# Editing a nanobody against a bacterial mRNA interferase

A loop threonine, offering both hydrogen bonds and a small packing surface, marks this site on the target, a bacterial mRNA interferase. Every structure and change in binding described here is computed rather than measured.

Target sequence: MPKATRGEIWAVEFDPAVGAEIRKVRPAVVMNARNVGRLPLCIVVPLTDWKPIFADCIWFTEIAPTLENGLTKLSGADAFQVKSFSENRLKQRLGRLADAEVTSIAAAIALCVGHR

Starting nanobody: DVQLVESGGGLVQPGGSLRLSCAASGRTSSIDIMGWFRQAPGKEREFIGAINGAKGMIYYAVSEKGRFTISRDNSKNTLYLQMNSLRPEDTAVYYCAASRPTMSARSELFYDYWGQGTLVTVSS

Structure prediction before any mutation:
């Protein structure tokens, strides 16, 4: 089983999904805090194509493509779609985000859950 | 639609070099990224590298040690893989892949079009 660490981007299978949940295989960033939880679960935030309207959405973080993150187009990390589910959904490692971007996504998750 | 044809595979001695080509035809204006993968007998297909035509970024597998060079001739819609210092463990079927604009270069899961592959054998 691959062992994903915070800040890594993986190809993640989001299906089966219900309703407005994100679907299909998508890039997603692993957000697991160190030493939190003992079950084989991952907390992830999916990435989607960036759209200009997302600049008005405080739960989105803009992610530019870099060689390190392996992305090929401007992307948005959608913290409102944060998931906690089986690490078996993580298929292939794609790259890694910069620490500043991971911090911004964590702040967006905190916003989504009403912390602050 | 898009068709990809690899060529240049064959038998080569350890330490040798080989240049693979991949010609794209059909609706090639829709292609954004082209890349190389390989599959050794009994192993999963692995990413080698890719080039993004729109931005010119070149992505290599994290494990790549500089023996392989990817280039692309946009006027001929042709992708190249120059392989140097070949070793027996480089023996594999080499696949060309391409995609419309997608989110990542490094996983076969994001590529729409695939060639049939060309065999490279590195043996004495």
């Amino acid at each position: 089983m691959p062992k994903a660490t915070r800040g890594e981007i993986w190809a993640v299978e989001f299906d089966p999904a219900v309703g407005a949940e994100i679907r299909k295989v998508r890039p997603a960033v692993v957000m697991n805090a160190r030493n939190v939880g003992r079950l084989p679960l991952c907390i992830v935030v999916p990435l989607t194509d960036w759209k200009p309207i997302f600049a008005d959405c405080i739960w989105f973080t803009e992610i530019a493509p870099t060689l390190e993150n392996g992305l090929t187009k401007l992307s948005g990390a959608d913290a409102f779609q944060v998931k906690s589910f089986s690490e078996n959904r993580l298929k292939q490692r794609l790259g890694r985000l910069a620490d500043a971007e991971v911090t911004s996504i964590a702040a967006a998750i905190a916003l989504c859950v009403g912390h602050r | 639609d898009v068709q990809l044809v690899e060529s240049g595979g064959g038998l080569v001695q350890p330490g040798g070099s080989l240049r693979l080509s991949c010609a794209a035809s059909g609706r090639t204006s829709s292609i954004d990224i082209m890349g190389w993968f390989r599959q050794a007998p009994g192993k999963e297909r692995e990413f080698i590298g890719a080039i993004n035509g729109a931005k010119g970024m070149i992505y290599y597998a994290v494990s790549e040690k500089g023996r392989f060079t990817i280039s692309r001739d946009n006027s001929k819609n042709t992708l190249y893989l120059q392989m140097n210092s070949l070793r027996p463990e480089d023996t594999a079927v080499y696949y060309c892949a391409a995609s419309r604009p997608t989110m990542s270069a490094r996983s076969e899961l994001f590529y729409d079009y695939w060639g049939q592959g060309t065999l490279v054998t590195v043996s004495s």

Numbering runs sequentially along each chain, without an antibody scheme. Residues belong to the binder unless labelled as the target's.

The threonine is target Thr72. At the start, the binder's CDR2 and CDR3 loops meet around it, and CDR3 extends across neighbouring target strands. Each mutant is made from, and compared with, the template: the best design so far.

## Mutant 1

Ile33 in CDR1 grazes target Thr72, while Ser107 in CDR3 rests against target Gln92 and hydrogen-bonds to it. Can Ile33 to Leu with Ser107 to Gly be regarded as beneficial for predicted binding?

Result: No, the pair is predicted to be highly detrimental. No reliable binding arrangement emerges, and neither edit can be singled out.

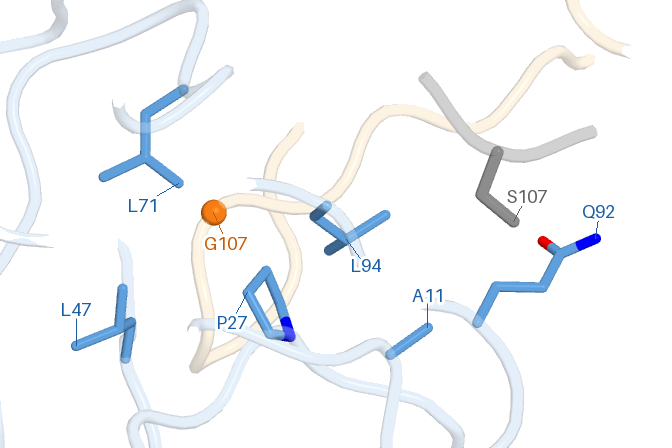
Ser107 to Gly, overlaid on the template's pose near target Gln92 and Leu94, with the old residue gray, the new orange and the target's blue. Only one of the repeated predictions is pictured each time, with dashes for its possible hydrogen bonds; the description keeps to bonds found in a majority of the models.

## Mutant 2

Ser104 in CDR3 hydrogen-bonds with target Gly70 and Thr72 and touches target Leu94; Ser107 bonds to target Gln92. True or false: Ser104 to Arg with Ser107 to Arg would boost predicted affinity.

Result: False; predicted affinity falls sharply. The binder cannot be placed with confidence, perhaps because long, charged side chains crowd the space the serines occupy.

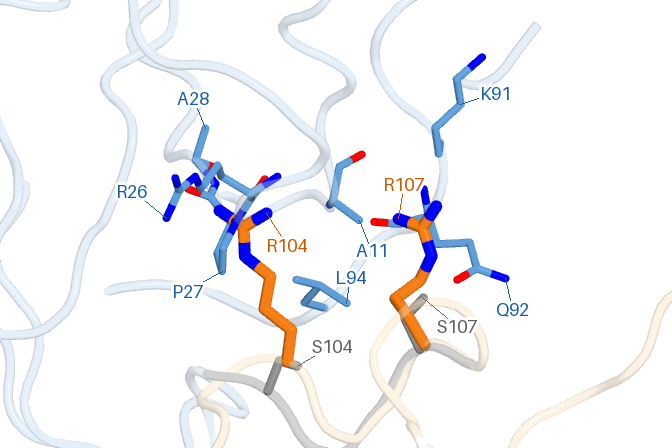
Ser104 to Arg and Ser107 to Arg, overlaid on the template's pose near target Pro27, Gln92 and Leu94.

## Mutant 3

Ile33 only brushes target Thr72. Does Ile33 to His gain or lose predicted affinity?

Result: Neither; predicted affinity is roughly conserved. His33 settles against target Thr72, but contacts shift elsewhere, and Ala105 loses its backbone hydrogen bond with target Gly70. Gains and losses may cancel. The template stays.

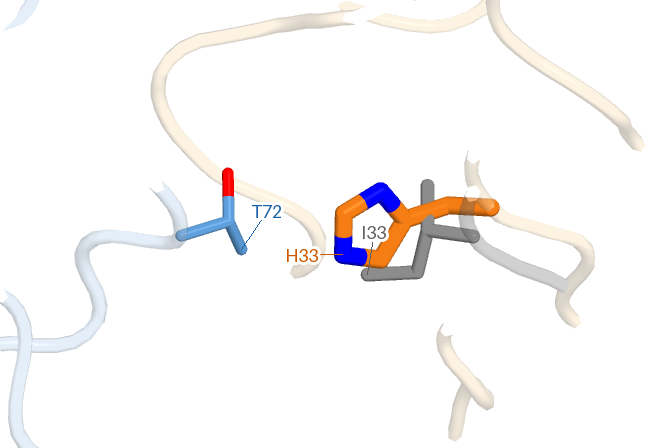
Ile33 to His beside target Thr72.

## Mutant 4

Phe110 in CDR3 lies against target Ala11, Arg26, Pro27 and Leu94. Is Phe110 to Tyr expected to give a better, worse or equivalent binder?

Result: A far worse predicted binder, with no dependable pose. Tyrosine adds only a hydroxyl, suggesting that this largely nonpolar patch lacks room or a hydrogen-bond partner for it.

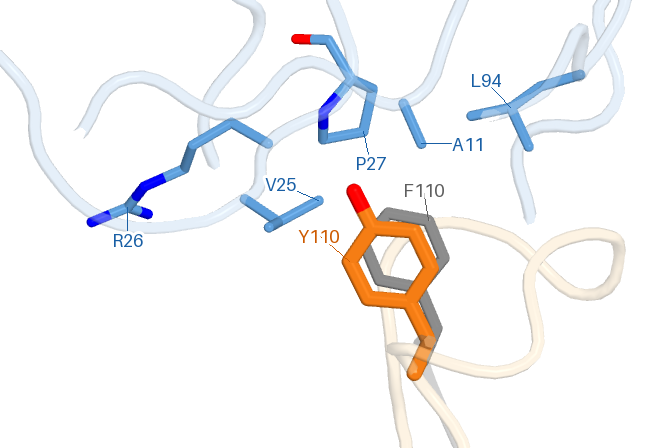
Phe110 to Tyr among target Ala11, Pro27 and Leu94.

## Mutant 5

In CDR3, Thr102's backbone hydrogen-bonds to target Thr72, and Phe110 covers the nonpolar patch. Can Thr102 to Gln with Phe110 to Asn be expected to help engage the target?

Result: No, the computed effect is severely detrimental, leaving the pose uncertain. Trading a broad ring for a small polar amide is a plausible cause, though Gln102 may contribute.

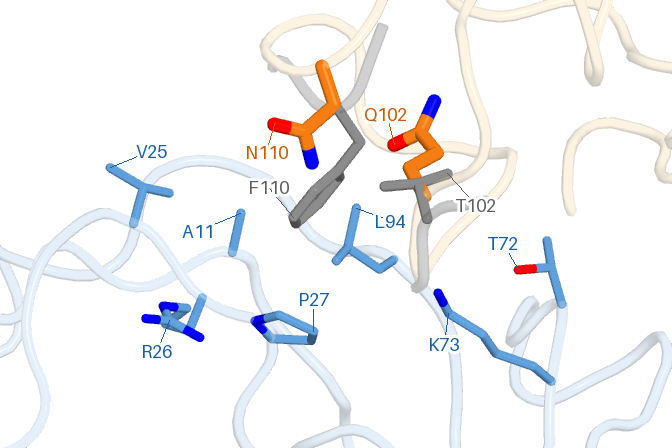
Phe110 to Asn and Thr102 to Gln with target Pro27, Thr72 and Leu94.

## Mutant 6

Ser107 hydrogen-bonds to target Gln92. True or false: Ser107 to Asp would raise modelled affinity.

Result: False; modelled affinity drops steeply, and no convincing complex forms. A carboxylate may be costly to strip of water so near target Ala11 and Leu94.

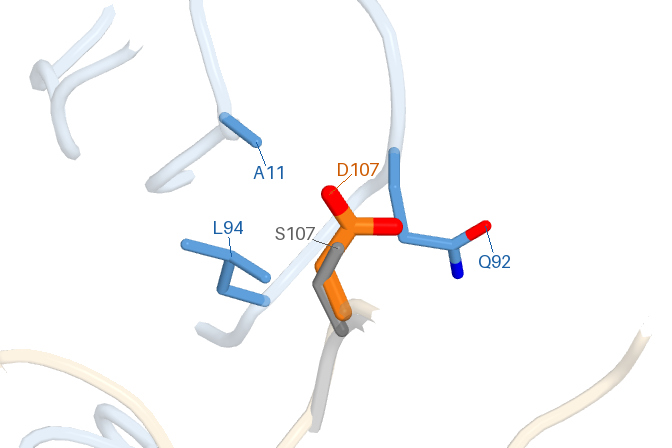
Ser107 to Asp near target Ala11, Gln92 and Leu94.

## Mutant 7

Gly53 in CDR2 has no lasting target contact. Arg106 in CDR3 hydrogen-bonds to the backbones of target Leu67 and Leu94 and leans on the latter. Does Gly53 to Leu with Arg106 to Tyr gain or lose predicted affinity?

Result: It gains predicted affinity, and both edits enter the template. Tyr106 lies against target Gly70 and Thr72, and Ala105 adds packing and a backbone hydrogen bond to that threonine, while Met57 and Tyr59 leave target Leu67. A closer fit around the target loop may explain the gain, although Leu53, still without steady contact, could help indirectly.

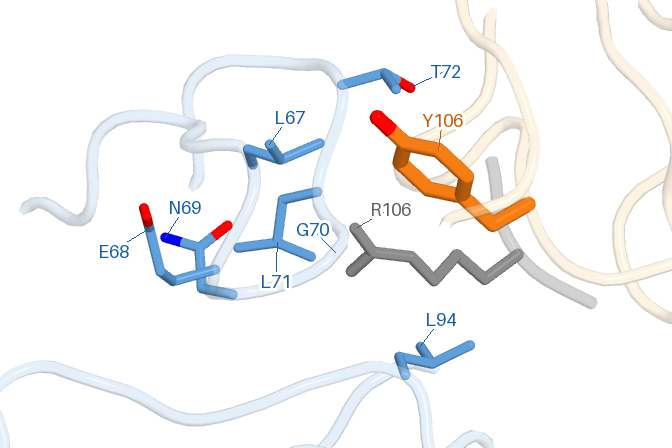
Arg106 to Tyr with target Leu67, Gly70, Thr72 and Leu94.

## Mutant 8

Ala105 in CDR3 touches and hydrogen-bonds to target Thr72; Ser107 bonds to target Gln92. Evaluate Ala105 to Val with Ser107 to Tyr: better, worse or equivalent?

Result: About equivalent in predicted binding, so neither edit is kept. Val105 still touches target Thr72, and Tyr107 spreads over target Ala11, Val25, Lys91 and Gln92. The added packing may offset the hydrogen bonds lost at both positions.

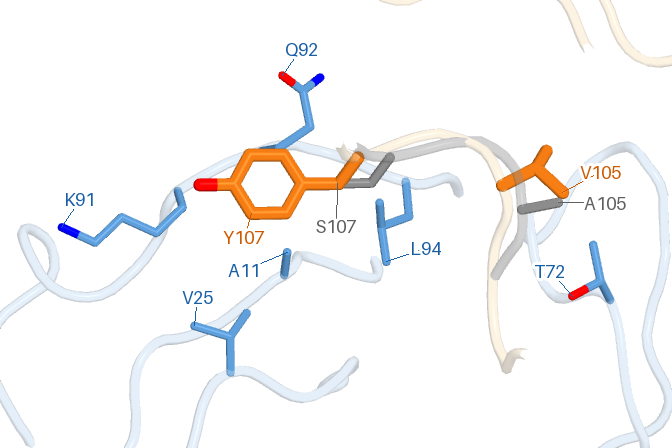
Ser107 to Tyr and Ala105 to Val with target Val25, Thr72 and Gln92.

## Mutant 9

Phe110 now covers target Val25 as well as target Ala11, Arg26, Pro27 and Leu94. Can Phe110 to Arg be regarded as beneficial?

Result: No, it is strongly detrimental to predicted binding, with no trustworthy pose. A flexible, positive side chain probably suits neither the nonpolar surface nor nearby target Arg26.

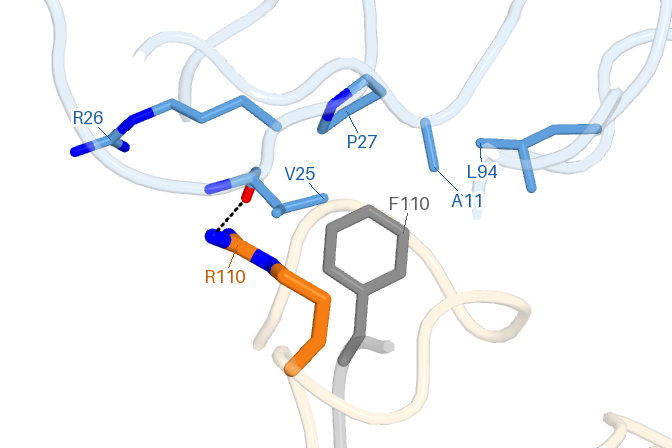
Phe110 to Arg near target Val25, Arg26 and Pro27.

## Mutant 10

Pro101 in CDR3 skims target Lys73, and Phe110 occupies its patch. True or false: Pro101 to Gly with Phe110 to Lys would boost computed affinity.

Result: False; computed affinity plunges, and the binder's placement is unresolved. Lysine may repeat arginine's mismatch, while glycine could loosen the loop.

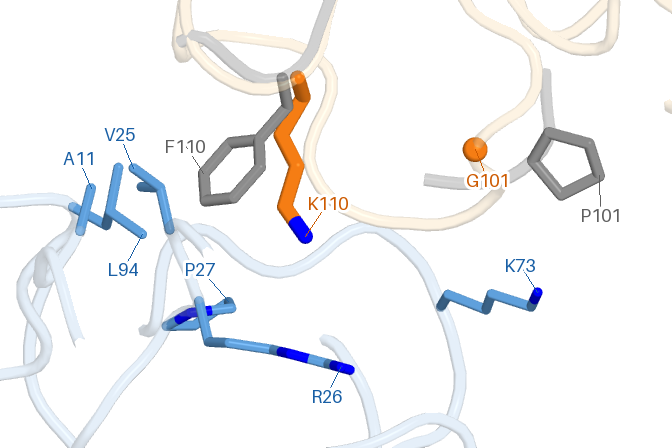
Phe110 to Lys and Pro101 to Gly, overlaid on the template's pose near target Pro27 and Lys73.

## Mutant 11

Thr102 now just grazes target Thr72 and Lys73; Tyr106 rests on target Gly70 and Thr72. Does Thr102 to Val with Tyr106 to Arg gain or lose predicted affinity?

Result: It loses predicted affinity. Val102's backbone bonds to target Thr72, and Arg106 again reaches target Leu67 and Leu94, but Ala105 loses its hold on target Thr72. This hints that tyrosine supports the loop fit better, though the edits are not separated.

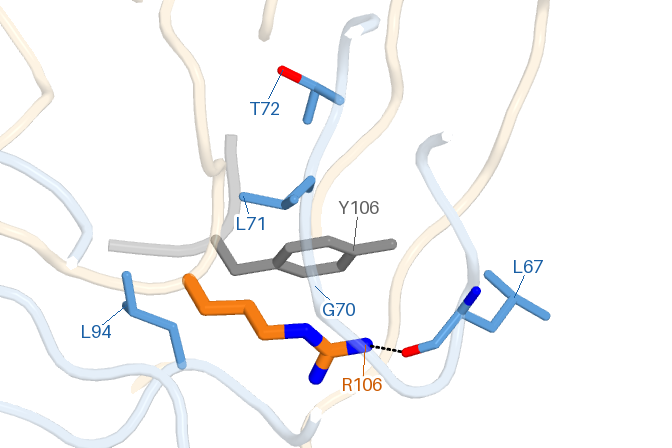
Tyr106 to Arg with target Leu67, Thr72 and Leu94.

## Mutant 12

Tyr59 in CDR2 sits against target Thr72. Evaluate Tyr59 to Leu: better, worse or equivalent?

Result: An essentially equivalent predicted binder; the template keeps Tyr59. Leucine makes the same contact, so nonpolar bulk seems sufficient here without a ring or hydroxyl.

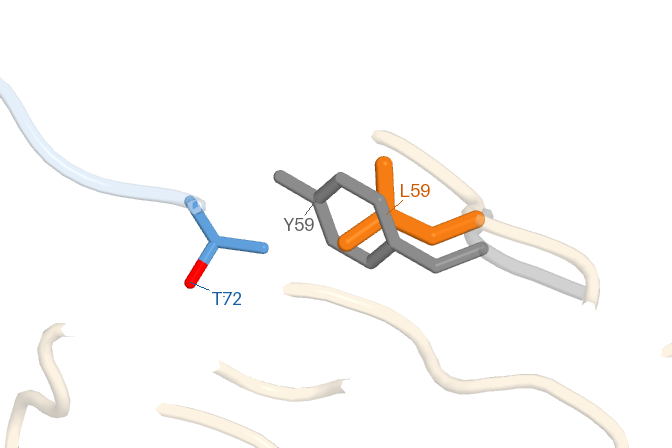
Tyr59 to Leu beside target Thr72.

## Mutant 13

Tyr59 touches target Thr72, and Ser107 bonds to target Gln92. Can Tyr59 to Ser with Ser107 to Trp be considered beneficial?

Result: No, predicted binding suffers greatly, and no credible pose appears. Serine may supply too little packing, or tryptophan may not fit where tyrosine does.

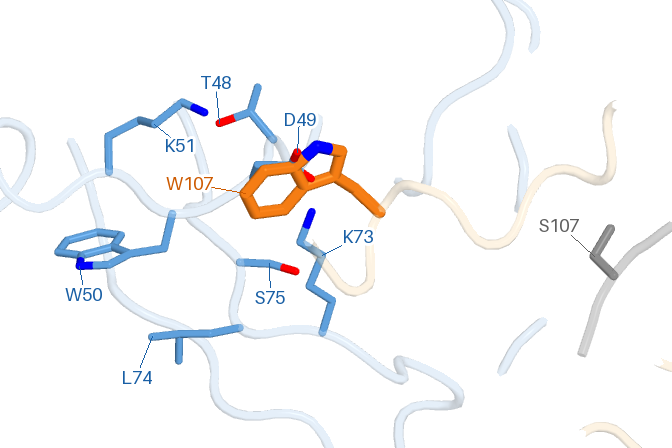
Ser107 to Trp, overlaid on the template's pose, with target Asp49, Trp50 and Lys73.

## Mutant 14

Tyr59 meets target Thr72, while Phe110 covers the patch around target Pro27. True or false: Tyr59 to Arg with Phe110 to Leu would increase predicted affinity.

Result: False; predicted affinity goes far down, with no well-defined complex. Leucine is nonpolar but may cover the patch less fully than a ring. Arg59 could equally be responsible.

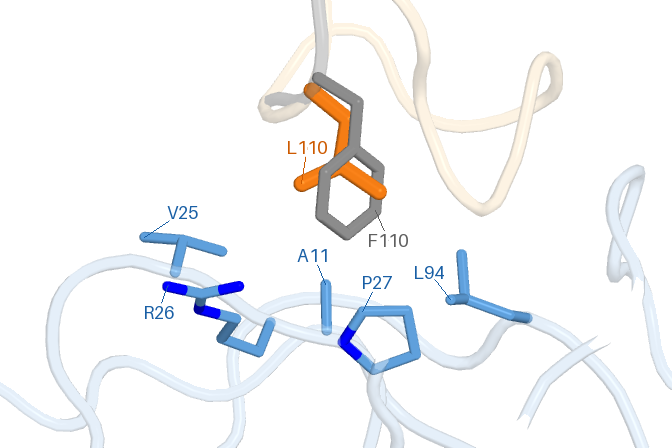
Phe110 to Leu among target Ala11, Pro27 and Leu94.

## Mutant 15

Tyr106 contacts target Gly70 and Thr72; Leu109 in CDR3 contacts target Val25 and Lys91. Does Tyr106 to Leu with Leu109 to Thr gain or lose modelled affinity?

Result: Neither; modelled affinity is about level, and the template stands. Leu106 touches target Gly70 and Leu94, and its backbone bonds to target Gln92, while Thr109 merely skims target Val25. Ala105 leaves target Thr72, but renewed CDR2 packing against target Leu67 may compensate.

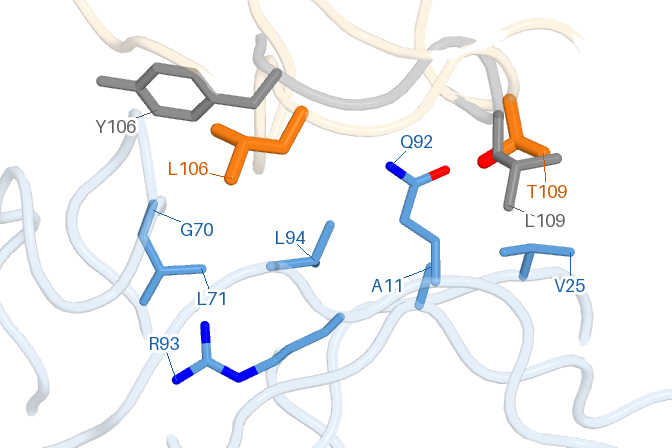
Tyr106 to Leu and Leu109 to Thr with target Val25, Gly70 and Leu94.

## Mutant 16

Tyr59 rests on target Thr72. Evaluate Tyr59 to Arg alone: better, worse or equivalent?

Result: A much worse predicted binder that cannot be reliably positioned. Since leucine is tolerated, charge at this packing site is a likely problem. Mutant 14 therefore says little about Leu110.

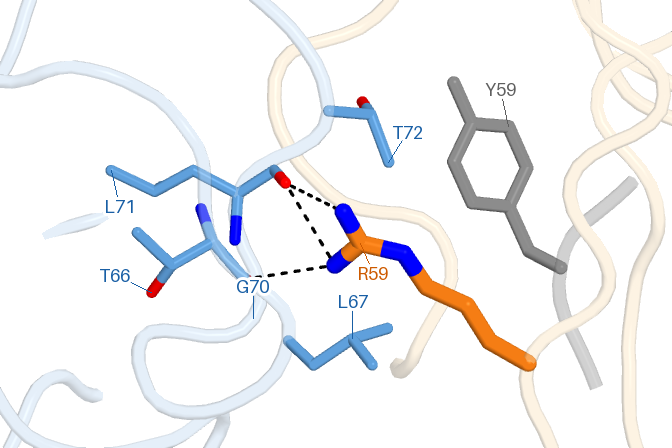
Tyr59 to Arg near target Leu67, Gly70 and Thr72.

## Mutant 17

In CDR3, Met103 nestles among target Pro27, Leu47 and Thr48, its backbone hydrogen-bonding with target Thr72; Glu108 brushes target Gln92. Can Met103 to Ser with Glu108 to Thr be regarded as beneficial?

Result: No, the predicted harm is large, and the pose becomes doubtful. Serine probably leaves a mostly hydrophobic pocket unfilled, although Thr108 may share the blame.

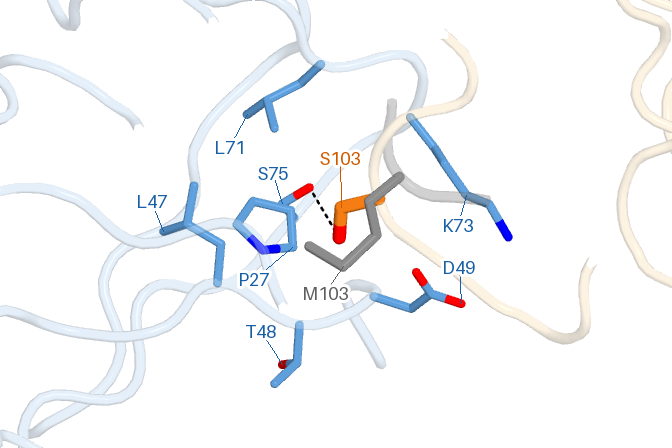
Met103 to Ser among target Pro27, Leu47 and Thr48.

## Mutant 18

Met103 occupies the pocket lined by target Pro27, Leu47 and Thr48. True or false: Met103 to Leu would boost predicted affinity.

Result: True, predicted affinity goes up, and Leu103 joins the template. It keeps methionine's contacts, adds packing against target Asp49 and Lys73, and gains a backbone hydrogen bond with the latter. The branched, less flexible side chain may seat the loop more snugly.

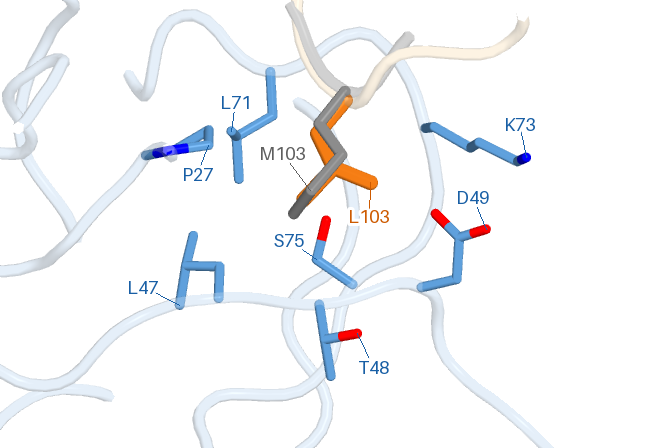
Met103 to Leu among target Pro27, Leu47, Asp49 and Lys73.

## Mutant 19

Thr102 lightly contacts target Thr72 and Lys73, and Glu108 hardly reaches target Gln92. Does Thr102 to Val with Glu108 to His gain or lose predicted affinity?

Result: It gains predicted affinity, and both edits are kept. The new residues remain just as peripheral, so the contacts do not explain the gain, and neither edit can take sole credit.

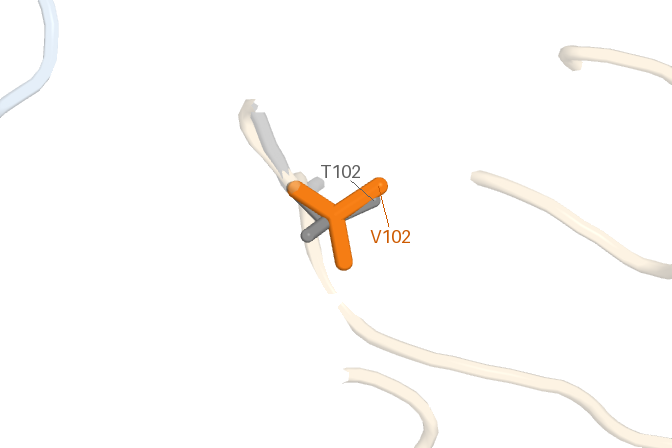
Thr102 to Val, with no target residue near enough to be drawn.

## The resulting design

The best design overall: DVQLVESGGGLVQPGGSLRLSCAASGRTSSIDIMGWFRQAPGKEREFIGAINLAKGMIYYAVSEKGRFTISRDNSKNTLYLQMNSLRPEDTAVYYCAASRPVLSAYSHLFYDYWGQGTLVTVSS

It carries Gly53 to Leu, Thr102 to Val, Met103 to Leu, Arg106 to Tyr and Glu108 to His. Its predicted binding is far better than the starting nanobody's, and its interface is modelled with confidence.

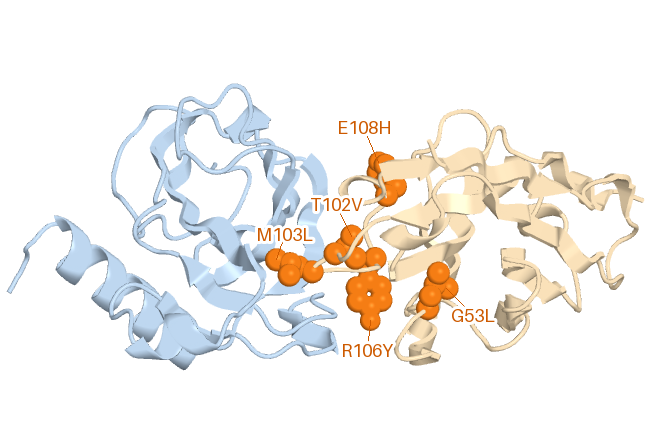
The final complex, target pale blue and binder pale orange, with side chains that differ from the start as orange spheres.

## What this target wants

The predictions favor hydrophobic anchors in CDR3: leucine at 103, in the pocket by target Pro27 and Leu47, and phenylalanine at 110, on the patch around target Ala11 and Leu94. The backbones of Leu103 and Ala105 hydrogen-bond to target Thr72, with Tyr106 and a tyrosine or leucine at 59 packed around it.

Small, neutral serines at 104 and 107 supply hydrogen bonds to target Gly70 and Gln92, respectively. Tyr107 and Leu106 are each tolerated within a paired edit. Leu53 with Tyr106, and Val102 with His108, are supported only as pairs.

The predictions argue against arginine at 59 or 110, aspartate at 107, and even an added hydroxyl on Phe110. With less certainty, they also disfavor a small polar residue at 103 or a long charged one at 104.